Reading the interface of a minibinder against a Knr4/Smi1-like protein

The target is a Knr4/Smi1-like domain-containing protein from Pseudomonadota, or possibly one domain of it.

Target sequence: MKTYTLADVAQLINKYPDVIDFGTAEDAPDDILIEKAERTLGLQFTSSYKSFLKNYGGGEIGCEEIFSIYGVDFETVYGGDIVYNRLTEMKNGLAKSQQLVVSRTDFGETFYFDYSQFQDGECPLYFEVISGDPLYYASNFYEFLCKRIKDHAGEDS

The starting design is a helical minibinder of 71 residues: GDMERLRELHAKAKEGTLTEYEEAEFLRLFRENAKEVLKELFGVKEEDAEEIAKSLSYFKIIKIIRELMKQ

This is the structural model for those sequences.
């Protein structure tokens, strides 16, 4: 079983630049905003997700936007913001306990962190389609990113 | 309507006077009206605006707004 790291993500970005549209460290939310997001959500972001935010700020794999942190007022920022999306789910009665959605695809797939399994600063990601059972996807966000990139690039995961 | 407010926000962005709340408002309204914003405020041709609007994520729009602020 391979353990994925930030270096693995960086290698795939260099290999498939036409698939990925990420920012840089200049686009990163600052630590104060990240901490505010954690307080608002009542959870600690995983180490791998924070690493993504701090190194890239946000972006897309193919046409799939990875939810990031864009605003100082999470109630007025619209889609693409991970906190706004969670708060919207809560307002609409759609929020599932201990799940934090990080991406949705045009094919109806929802990718989320399963915080019921949070341990040592990490938790796995699952995905589900409408009316389907959730399926395990990745052990951390580095693996999630690598698998999404390889899938869009036409590689076997 | 939305385009009148978008013209105001665009002008504020170019002047460097957008507040953080106005930036969030601009992001939302831009996304909701992307084709018309591209045509009217960024001079994109009709035939290109539709295709470009389909590819705009919130990440791309916020970078556009922040680039306006730097000028």
């Amino acid at each position: 079983m391979k353990t994925y790291t930030l270096a693995d993500v960086a290698q795939l970005i260099n290999k498939y630049p036409d698939v990925i549209d990420f920012g840089t460290a200049e686009d990163a939310p600052d630590d104060i905003l990240i901490e505010k997001a954690e307080r608002t959500l009542g959870l600690q972001f995983t180490s791998s997700y924070k690493s993504f935010l701090k190194n890239y700020g946000g972006g897309e794999i193919g046409c799939e936007e990875i939810f990031s942190i864009y605003g100082v007022d999470f109630e007025t920022v619209y889609g693409g913001d991970i906190v706004y999306n969670r708060l919207t789910e809560m307002k609409n009665g759609l929020a599932k306990s201990q799940q934090l959605v990080v991406s949705r695809t045009d094919f109806g797939e929802t990718f989320y962190f399963d915080y019921s399994q949070f341990q040592d600063g990490e938790c796995p990601l699952y995905f589900e389609v409408i009316s389907g059972d959730p399926l395990y996807y990745a052990s951390n966000f580095y693996e999630f990113l690598c698998k999404r990139i390889k899938d869009h690039a036409g590689e076997d995961s | 309507g939305d385009m009148e407010r978008l013209r105001e926000l665009h002008a504020k962005a170019k002047e460097g006077t957008l507040t953080e709340y106005e930036e969030a408002e601009f992001l939302r309204l831009f996304r909701e009206n992307a084709k018309e914003v591209l045509k009217e405020l960024f001079g994109v041709k009709e035939e290109d605006a539709e295709e470009i609007a389909k590819s705009l994520s919130y990440f791309k729009i916020i970078k556009i707004i922040r680039e306006l602020m730097k000028q």

The site on the target includes strand residues Asp21, Phe22, Gly59 and Glu60, helical residues Glu26 and Asp27, and loops carrying Glu65 and much of the stretch from Tyr70 to Gly80. All structures and outcomes here are computed predictions, not laboratory measurements. Each design mutates the baseline, meaning the best binder so far, and is compared with it.

What does Glu20Asp do, shortening an acidic side chain in the binder's second helix that rests against target Val72? Predicted affinity is about the same, so the baseline stays. Aspartate still reaches Val72, which suggests that the extra carbon adds little.

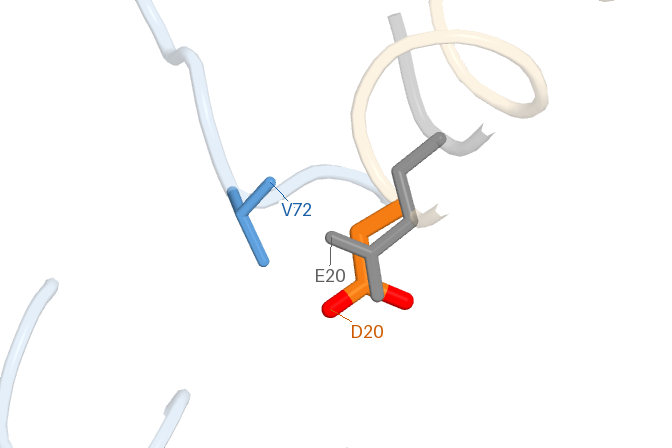
Glu20Asp beside target Val72, with the old side chain in gray, the new one in orange and the target in blue. Throughout, dashed lines are the polar contacts of just the one model drawn; a bond that most other predictions lack is treated as absent in the text.

How does Arg28Val/Tyr58Glu/Arg66Trp fare? Binder Arg28, in the second helix, leans on target Tyr78. In the fourth, Tyr58 covers target Tyr78, Gly79 and Gly80, and Arg66 hydrogen-bonds to the target backbone at Tyr70. By the model, this design is less likely to bind, and it is dropped. Its placement is uncertain, but removing positive charge while adding negative charge may suit this acidic site poorly.

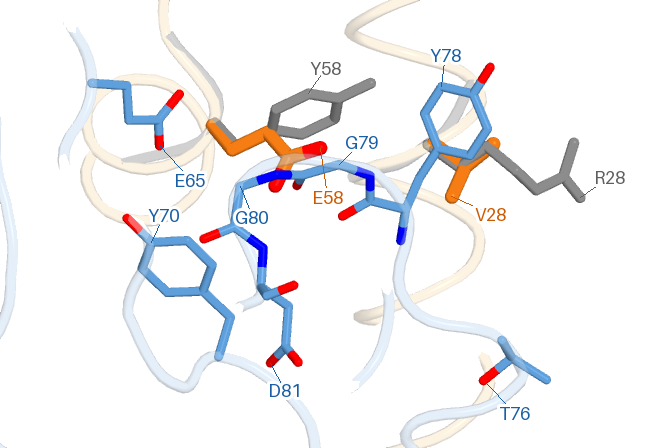
Tyr58Glu and Arg28Val laid onto the baseline's pose, near target Glu65, Tyr70 and Tyr78.

What about Glu20Asp/Ala24Thr/Tyr58Ser? Binder Glu20 meets target Val72, Ala24 only grazes target Thr76 and Val77, and Tyr58 lies along the loop beyond them. Predicted affinity is far higher, and all three mutations enter the baseline. Thr24 nestles among target Gly71, Asp73 and Val77 and hydrogen-bonds to the Val72 backbone. Ser58 keeps a backbone hydrogen bond to target Glu65, touches Tyr70 and bonds to the Gly80 backbone. Small hydroxyl side chains plausibly suit this exposed backbone, though this design alone cannot divide the credit.

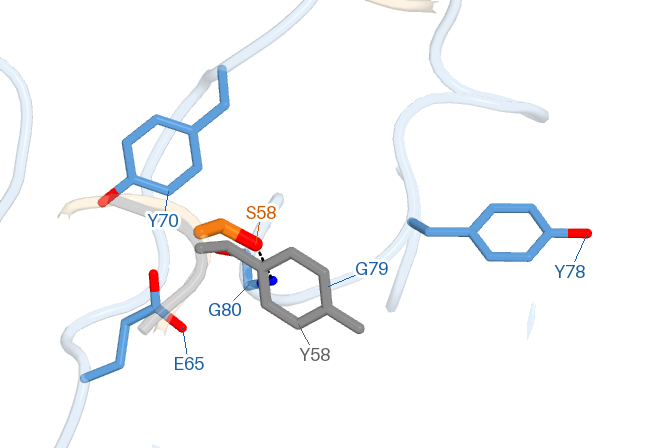
Tyr58Ser with target Glu65, Tyr70, Tyr78, Gly79 and Gly80.

What follows from Asp20Lys/Arg28Glu/Ser58Asn? The old side chains contact, in turn, target Val72, Thr76 with Tyr78, and Tyr70 with Gly80. The model rates this design far less likely to bind. Lys20 has no stable partner, Glu28 merely brushes target Thr76, and Asn58 bonds to the target backbone at Tyr78 instead of Gly80. Binder Thr24 also loses its bond to target Val72, so the fit along the loop seems disturbed.

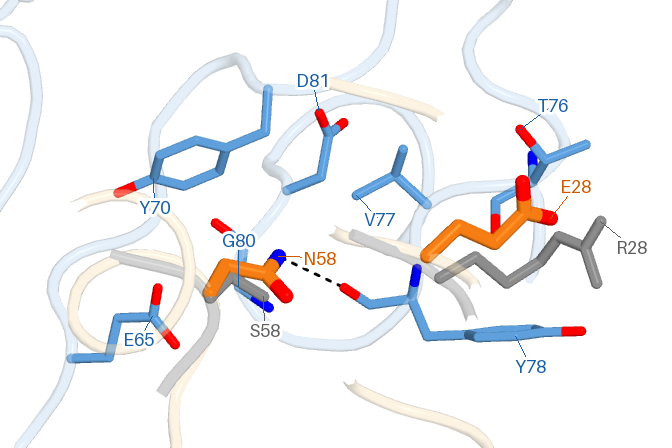
Ser58Asn and Arg28Glu among target Tyr70, Thr76, Tyr78 and Gly80.

Where does Ser57Phe/Phe59Ile/Lys70Arg lead? Binder Ser57, in the loop before the fourth helix, hydrogen-bonds to target Glu60. Phe59 sits among target Asp21, Phe22, Gly23, Gly58, Gly59 and Tyr70, and Lys70 forms a salt bridge with target Glu26. Predicted affinity is far lower, and no reliable complex emerges. Glycines leave backbone open to a flat ring, which branched isoleucine may replace badly, but the other mutations could also contribute.

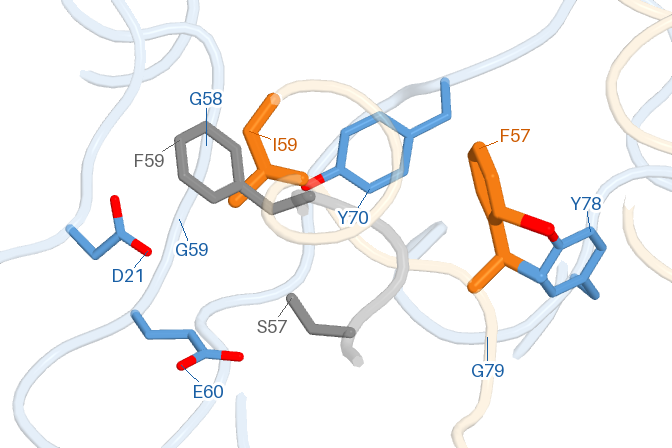
Phe59Ile and Ser57Phe near target Asp21, Gly58, Gly59, Glu60 and Tyr70.

Does Tyr21Trp matter, enlarging a second-helix ring that lies against target Val72 and Asp73? By the model, the design is about as likely to bind, and tyrosine stays. Tryptophan touches the same residues, so either ring appears to serve.

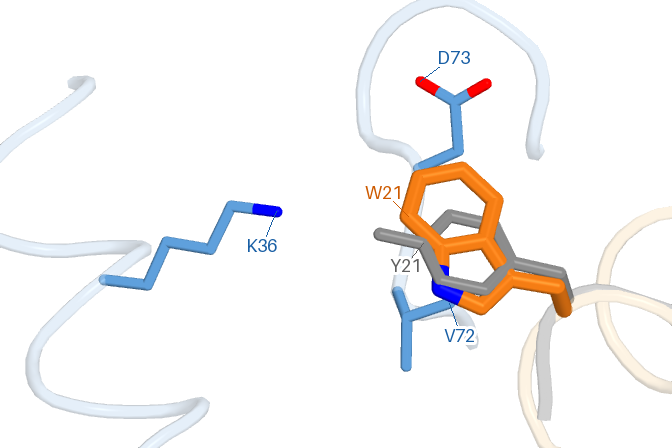
Tyr21Trp with target Lys36, Val72 and Asp73.

What happens with Arg28Lys, which keeps the charge beside target Thr76 and Tyr78? Predicted affinity is lower. Lysine has the same neighbours, so the contacts do not explain the drop, although arginine's flat guanidinium group may lie better against a tyrosine ring.

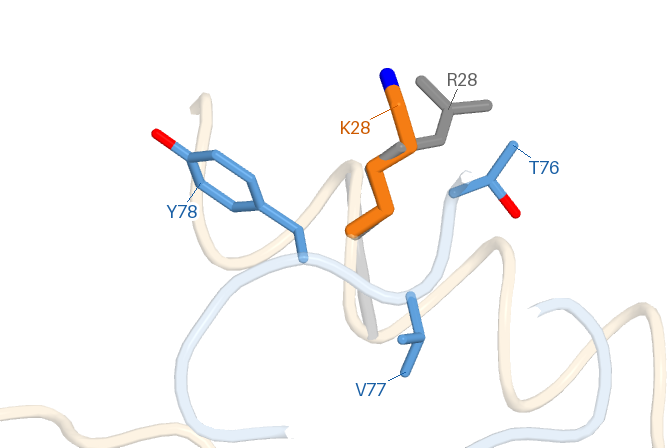
Arg28Lys beside target Thr76, Val77 and Tyr78.

How about Asp20Pro/Ser57Gly/Phe59Tyr, at positions touching target Val72, Glu60 and the glycine-lined patch respectively? This design is far less likely to bind, according to the model, which cannot place it with confidence. Proline restricts the backbone, glycine lacks serine's hydroxyl, and tyrosine adds a hydroxyl where space may be tight. Any of these could be responsible.

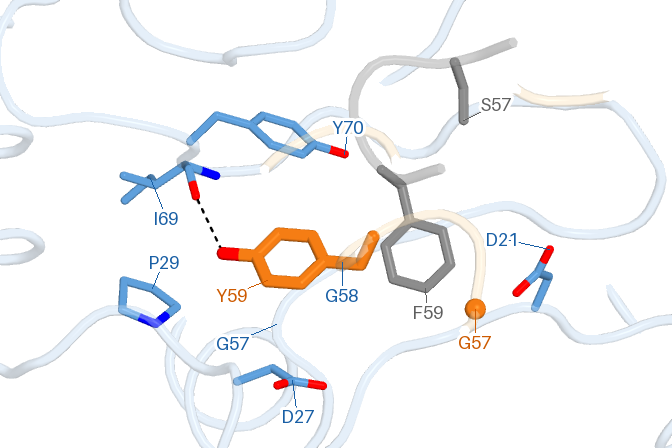
Phe59Tyr and Ser57Gly near target Asp21, Asp27, Gly58 and Tyr70.

What comes of Tyr21Glu/Arg28Lys/Glu51Asp? Binder Tyr21 touches target Val72 and Asp73, Arg28 touches target Thr76 and Tyr78, and Glu51, in the third helix, makes no lasting contact. Predicted affinity is far lower. Glu21 keeps Val72 but loses Asp73, while contacts at the other two positions are unchanged. The drop exceeds that of Arg28Lys alone, perhaps because target Asp73 repels the new glutamate.

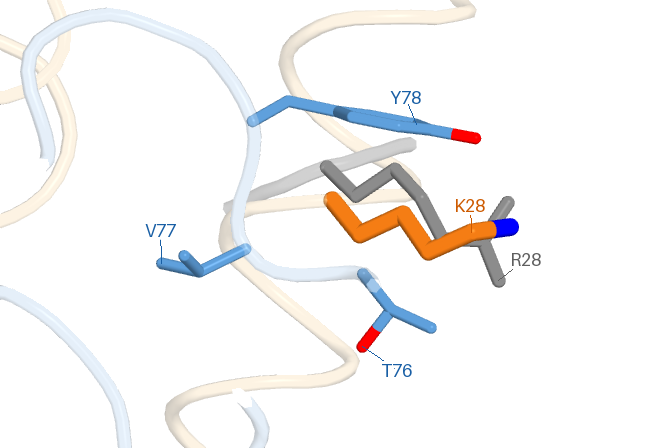
The Arg28Lys mutation of this design, with target Thr76, Val77 and Tyr78.

What is the effect of Lys63Arg, where the fourth-helix lysine forms a salt bridge with target Asp27? Predicted affinity is essentially unchanged, and the baseline keeps lysine. Arginine pairs with target Asp21 instead, apparently an even trade.

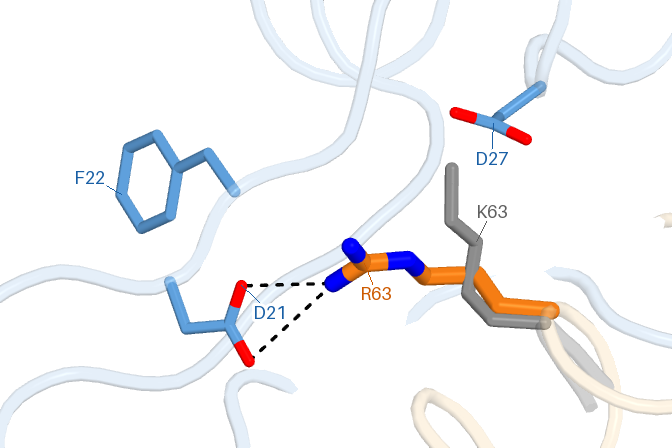
Lys63Arg with target Asp21, Phe22 and Asp27.

What if Ser58Tyr restores the starting residue, replacing the serine that touches target Tyr70 and bonds to Gly80? By the model, the design is far less likely to bind. Tyrosine spreads over more of the loop and bonds to the target backbone at Gly79, but binder Arg31, Ser57 and Phe59 lose contact with target Gly79, Glu65 and Asp21 respectively. The ring probably crowds its neighbours, and this lone reversal supports a share for serine in the earlier gain.

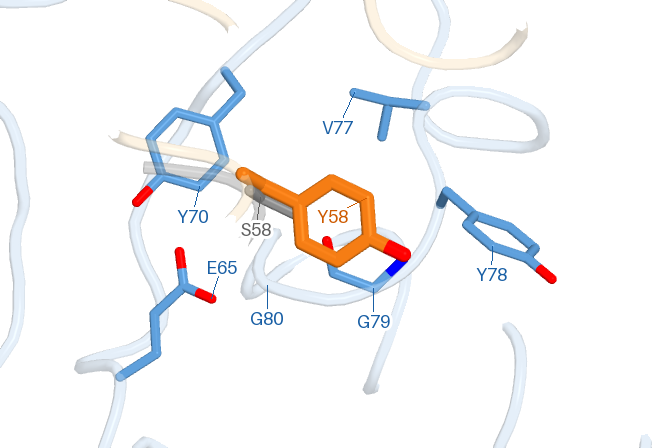
Ser58Tyr against target Glu65, Tyr70 and Val77 through Gly80.

How does Arg31Leu/Phe59Asp/Lys63Tyr turn out? The old residues meet target Gly79, the glycine-lined patch and Asp27, in that order. Predicted affinity is far lower, with no dependable binding arrangement. An aspartate among the target's acids is a plausible cause, as is the removal of a salt-bridging lysine, but their effects cannot be separated.

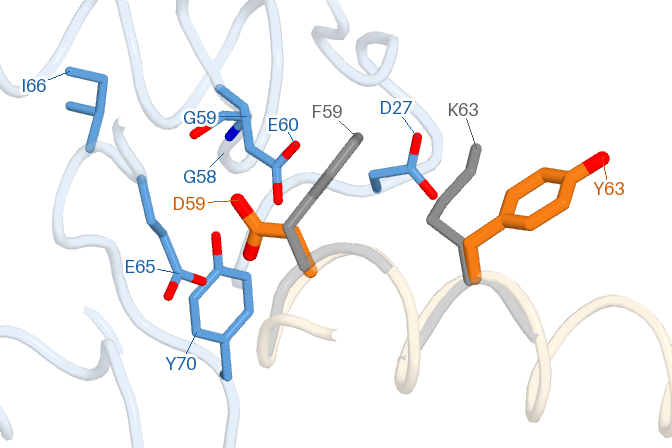
Phe59Asp and Lys63Tyr laid onto the baseline's pose, near target Asp27, Gly59, Glu60 and Tyr70.

And Thr24Ala/Ser58Tyr/Lys60Arg? Binder Thr24 and Ser58 bond to the target backbone at Val72 and Gly80, while Lys60 pairs with target Glu60. The model finds this design far less likely to bind and leaves its position unresolved. Ser58Tyr is already costly alone, so the parts played by the other two mutations remain unclear.

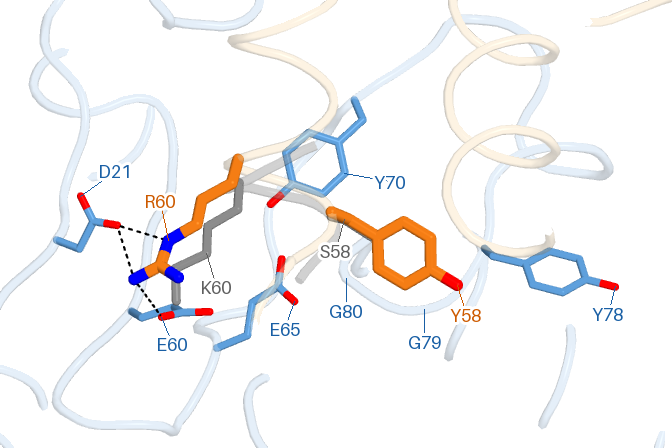
Ser58Tyr and Lys60Arg with target Asp21, Glu60, Glu65 and Tyr78.

What does Arg31Gln bring, at a second-helix position resting on target Gly79? Predicted affinity is higher, and the mutation joins the baseline. Glutamine hydrogen-bonds to the backbone of target Val77 and lies against Tyr78, while binder Leu27 gains contact with Val77. The shorter, neutral amide may let the helix settle closer to the loop.

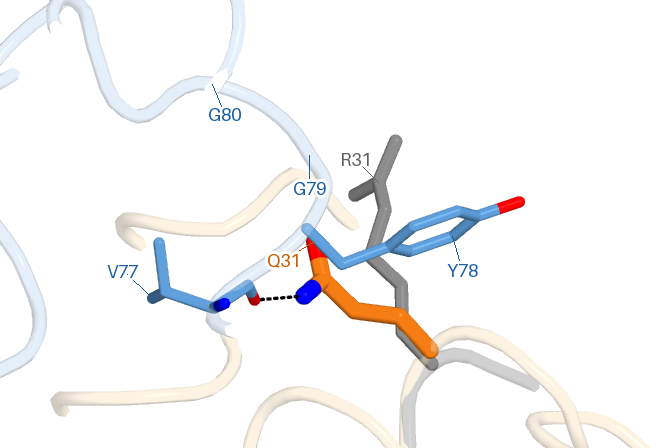
Arg31Gln beside target Val77, Tyr78, Gly79 and Gly80.

How does the glycine-lined patch respond when Phe59Asn alone swaps its ring for an amide? The design is far less likely to bind, by the model. Asparagine bonds to the backbone of target Asp21 and still touches Gly59 and Tyr70, but gives up Phe22, Gly23, Gly58 and the backbone bond to Glu65. A new polar contact seems a poor substitute for broad aromatic coverage.

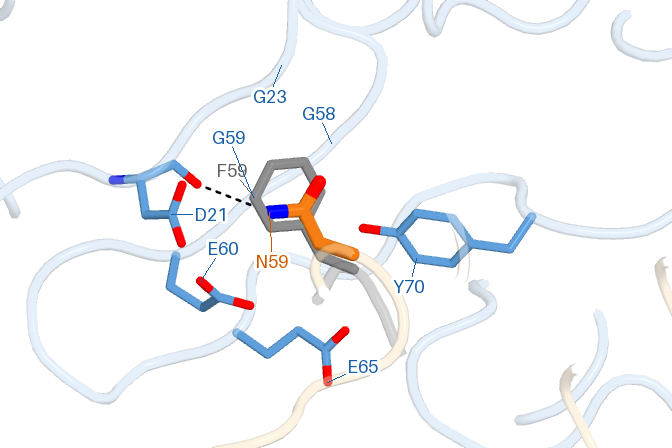
Phe59Asn among target Asp21, Gly23, Gly58, Gly59 and Tyr70.

What results from Glu32Leu, where the second-helix glutamate touches target Tyr78? The model judges this design more likely to bind, and it becomes the baseline. Leucine meets the same tyrosine, and binder Arg28 gains a hydrogen bond to the backbone of target Thr76. A nonpolar side chain probably suits the ring better, and shedding negative charge may help too.

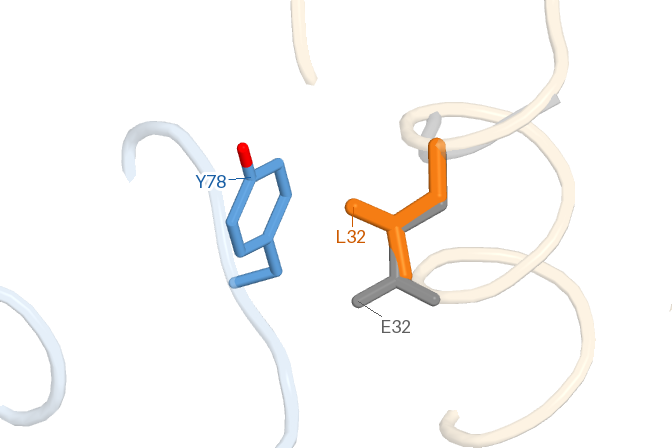
Glu32Leu next to target Tyr78.

What does Thr24Lys change, given that threonine fits among target Gly71, Asp73 and Val77 and bonds to Val72? Predicted affinity is far lower, so threonine stays. Lysine lies along target Tyr70, Gly71 and Val72 without that hydrogen bond. Binder Asp20 loses target Val72, and Leu27 and Gln31 lose target Val77, suggesting that the long side chain unseats the helix.

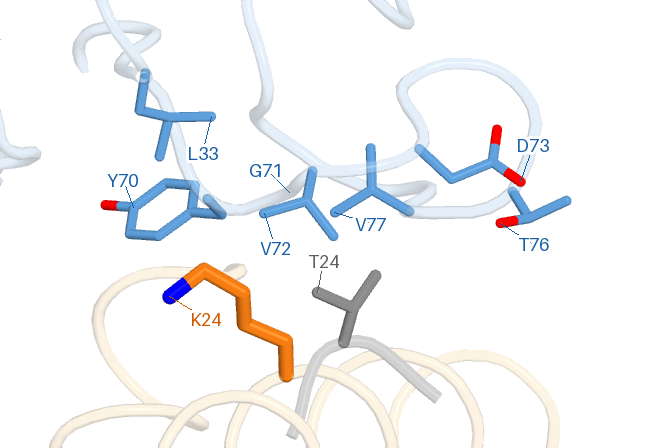
Thr24Lys with target Tyr70, Gly71, Val72, Asp73 and Val77.

The best design overall carries Glu20Asp/Ala24Thr/Arg31Gln/Glu32Leu/Tyr58Ser. Its predicted affinity is far higher than that of the start, and its interface is modelled with confidence.

Final sequence: GDMERLRELHAKAKEGTLTDYEETEFLRLFQLNAKEVLKELFGVKEEDAEEIAKSLSSFKIIKIIRELMKQ

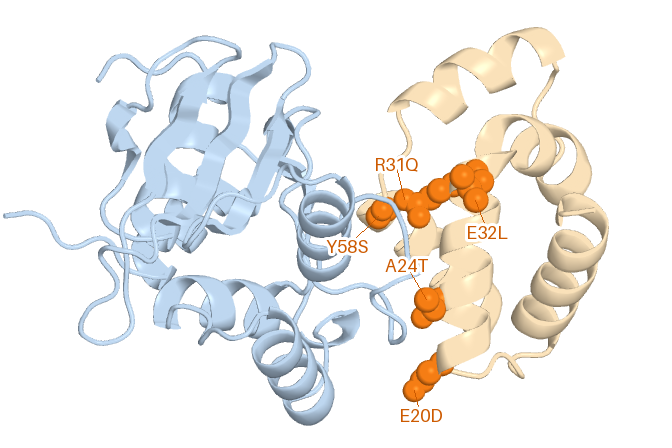
The whole final complex, with the target pale blue, the binder pale orange and the side chains that differ from the start as orange spheres.

The predictions favor a binder that holds this target with two helices. On the binder's fourth helix, they favor phenylalanine at 59 to cover the glycine-lined patch and a small serine at 58 to bond to the loop backbone. Nearby, binder Ser57 hydrogen-bonds to target Glu60, and Lys60, Lys63 and Lys70 pair with target Glu60, Asp27 and Glu26. Of these four binder positions, only 63 is varied alone, and it accepts arginine too.

On the second helix, the predictions favor threonine at 24 and glutamine at 31 for hydrogen bonds to the target backbone, with arginine at 28 and leucine at 32 against target Tyr78. Position 20 takes either acidic residue, and 21 takes tyrosine or tryptophan. They argue against tyrosine at 58, lysine at 24 or 28, and replacing Phe59. Less certainly, since the evidence comes from combined mutations, they also discourage new negative charge facing this acidic site.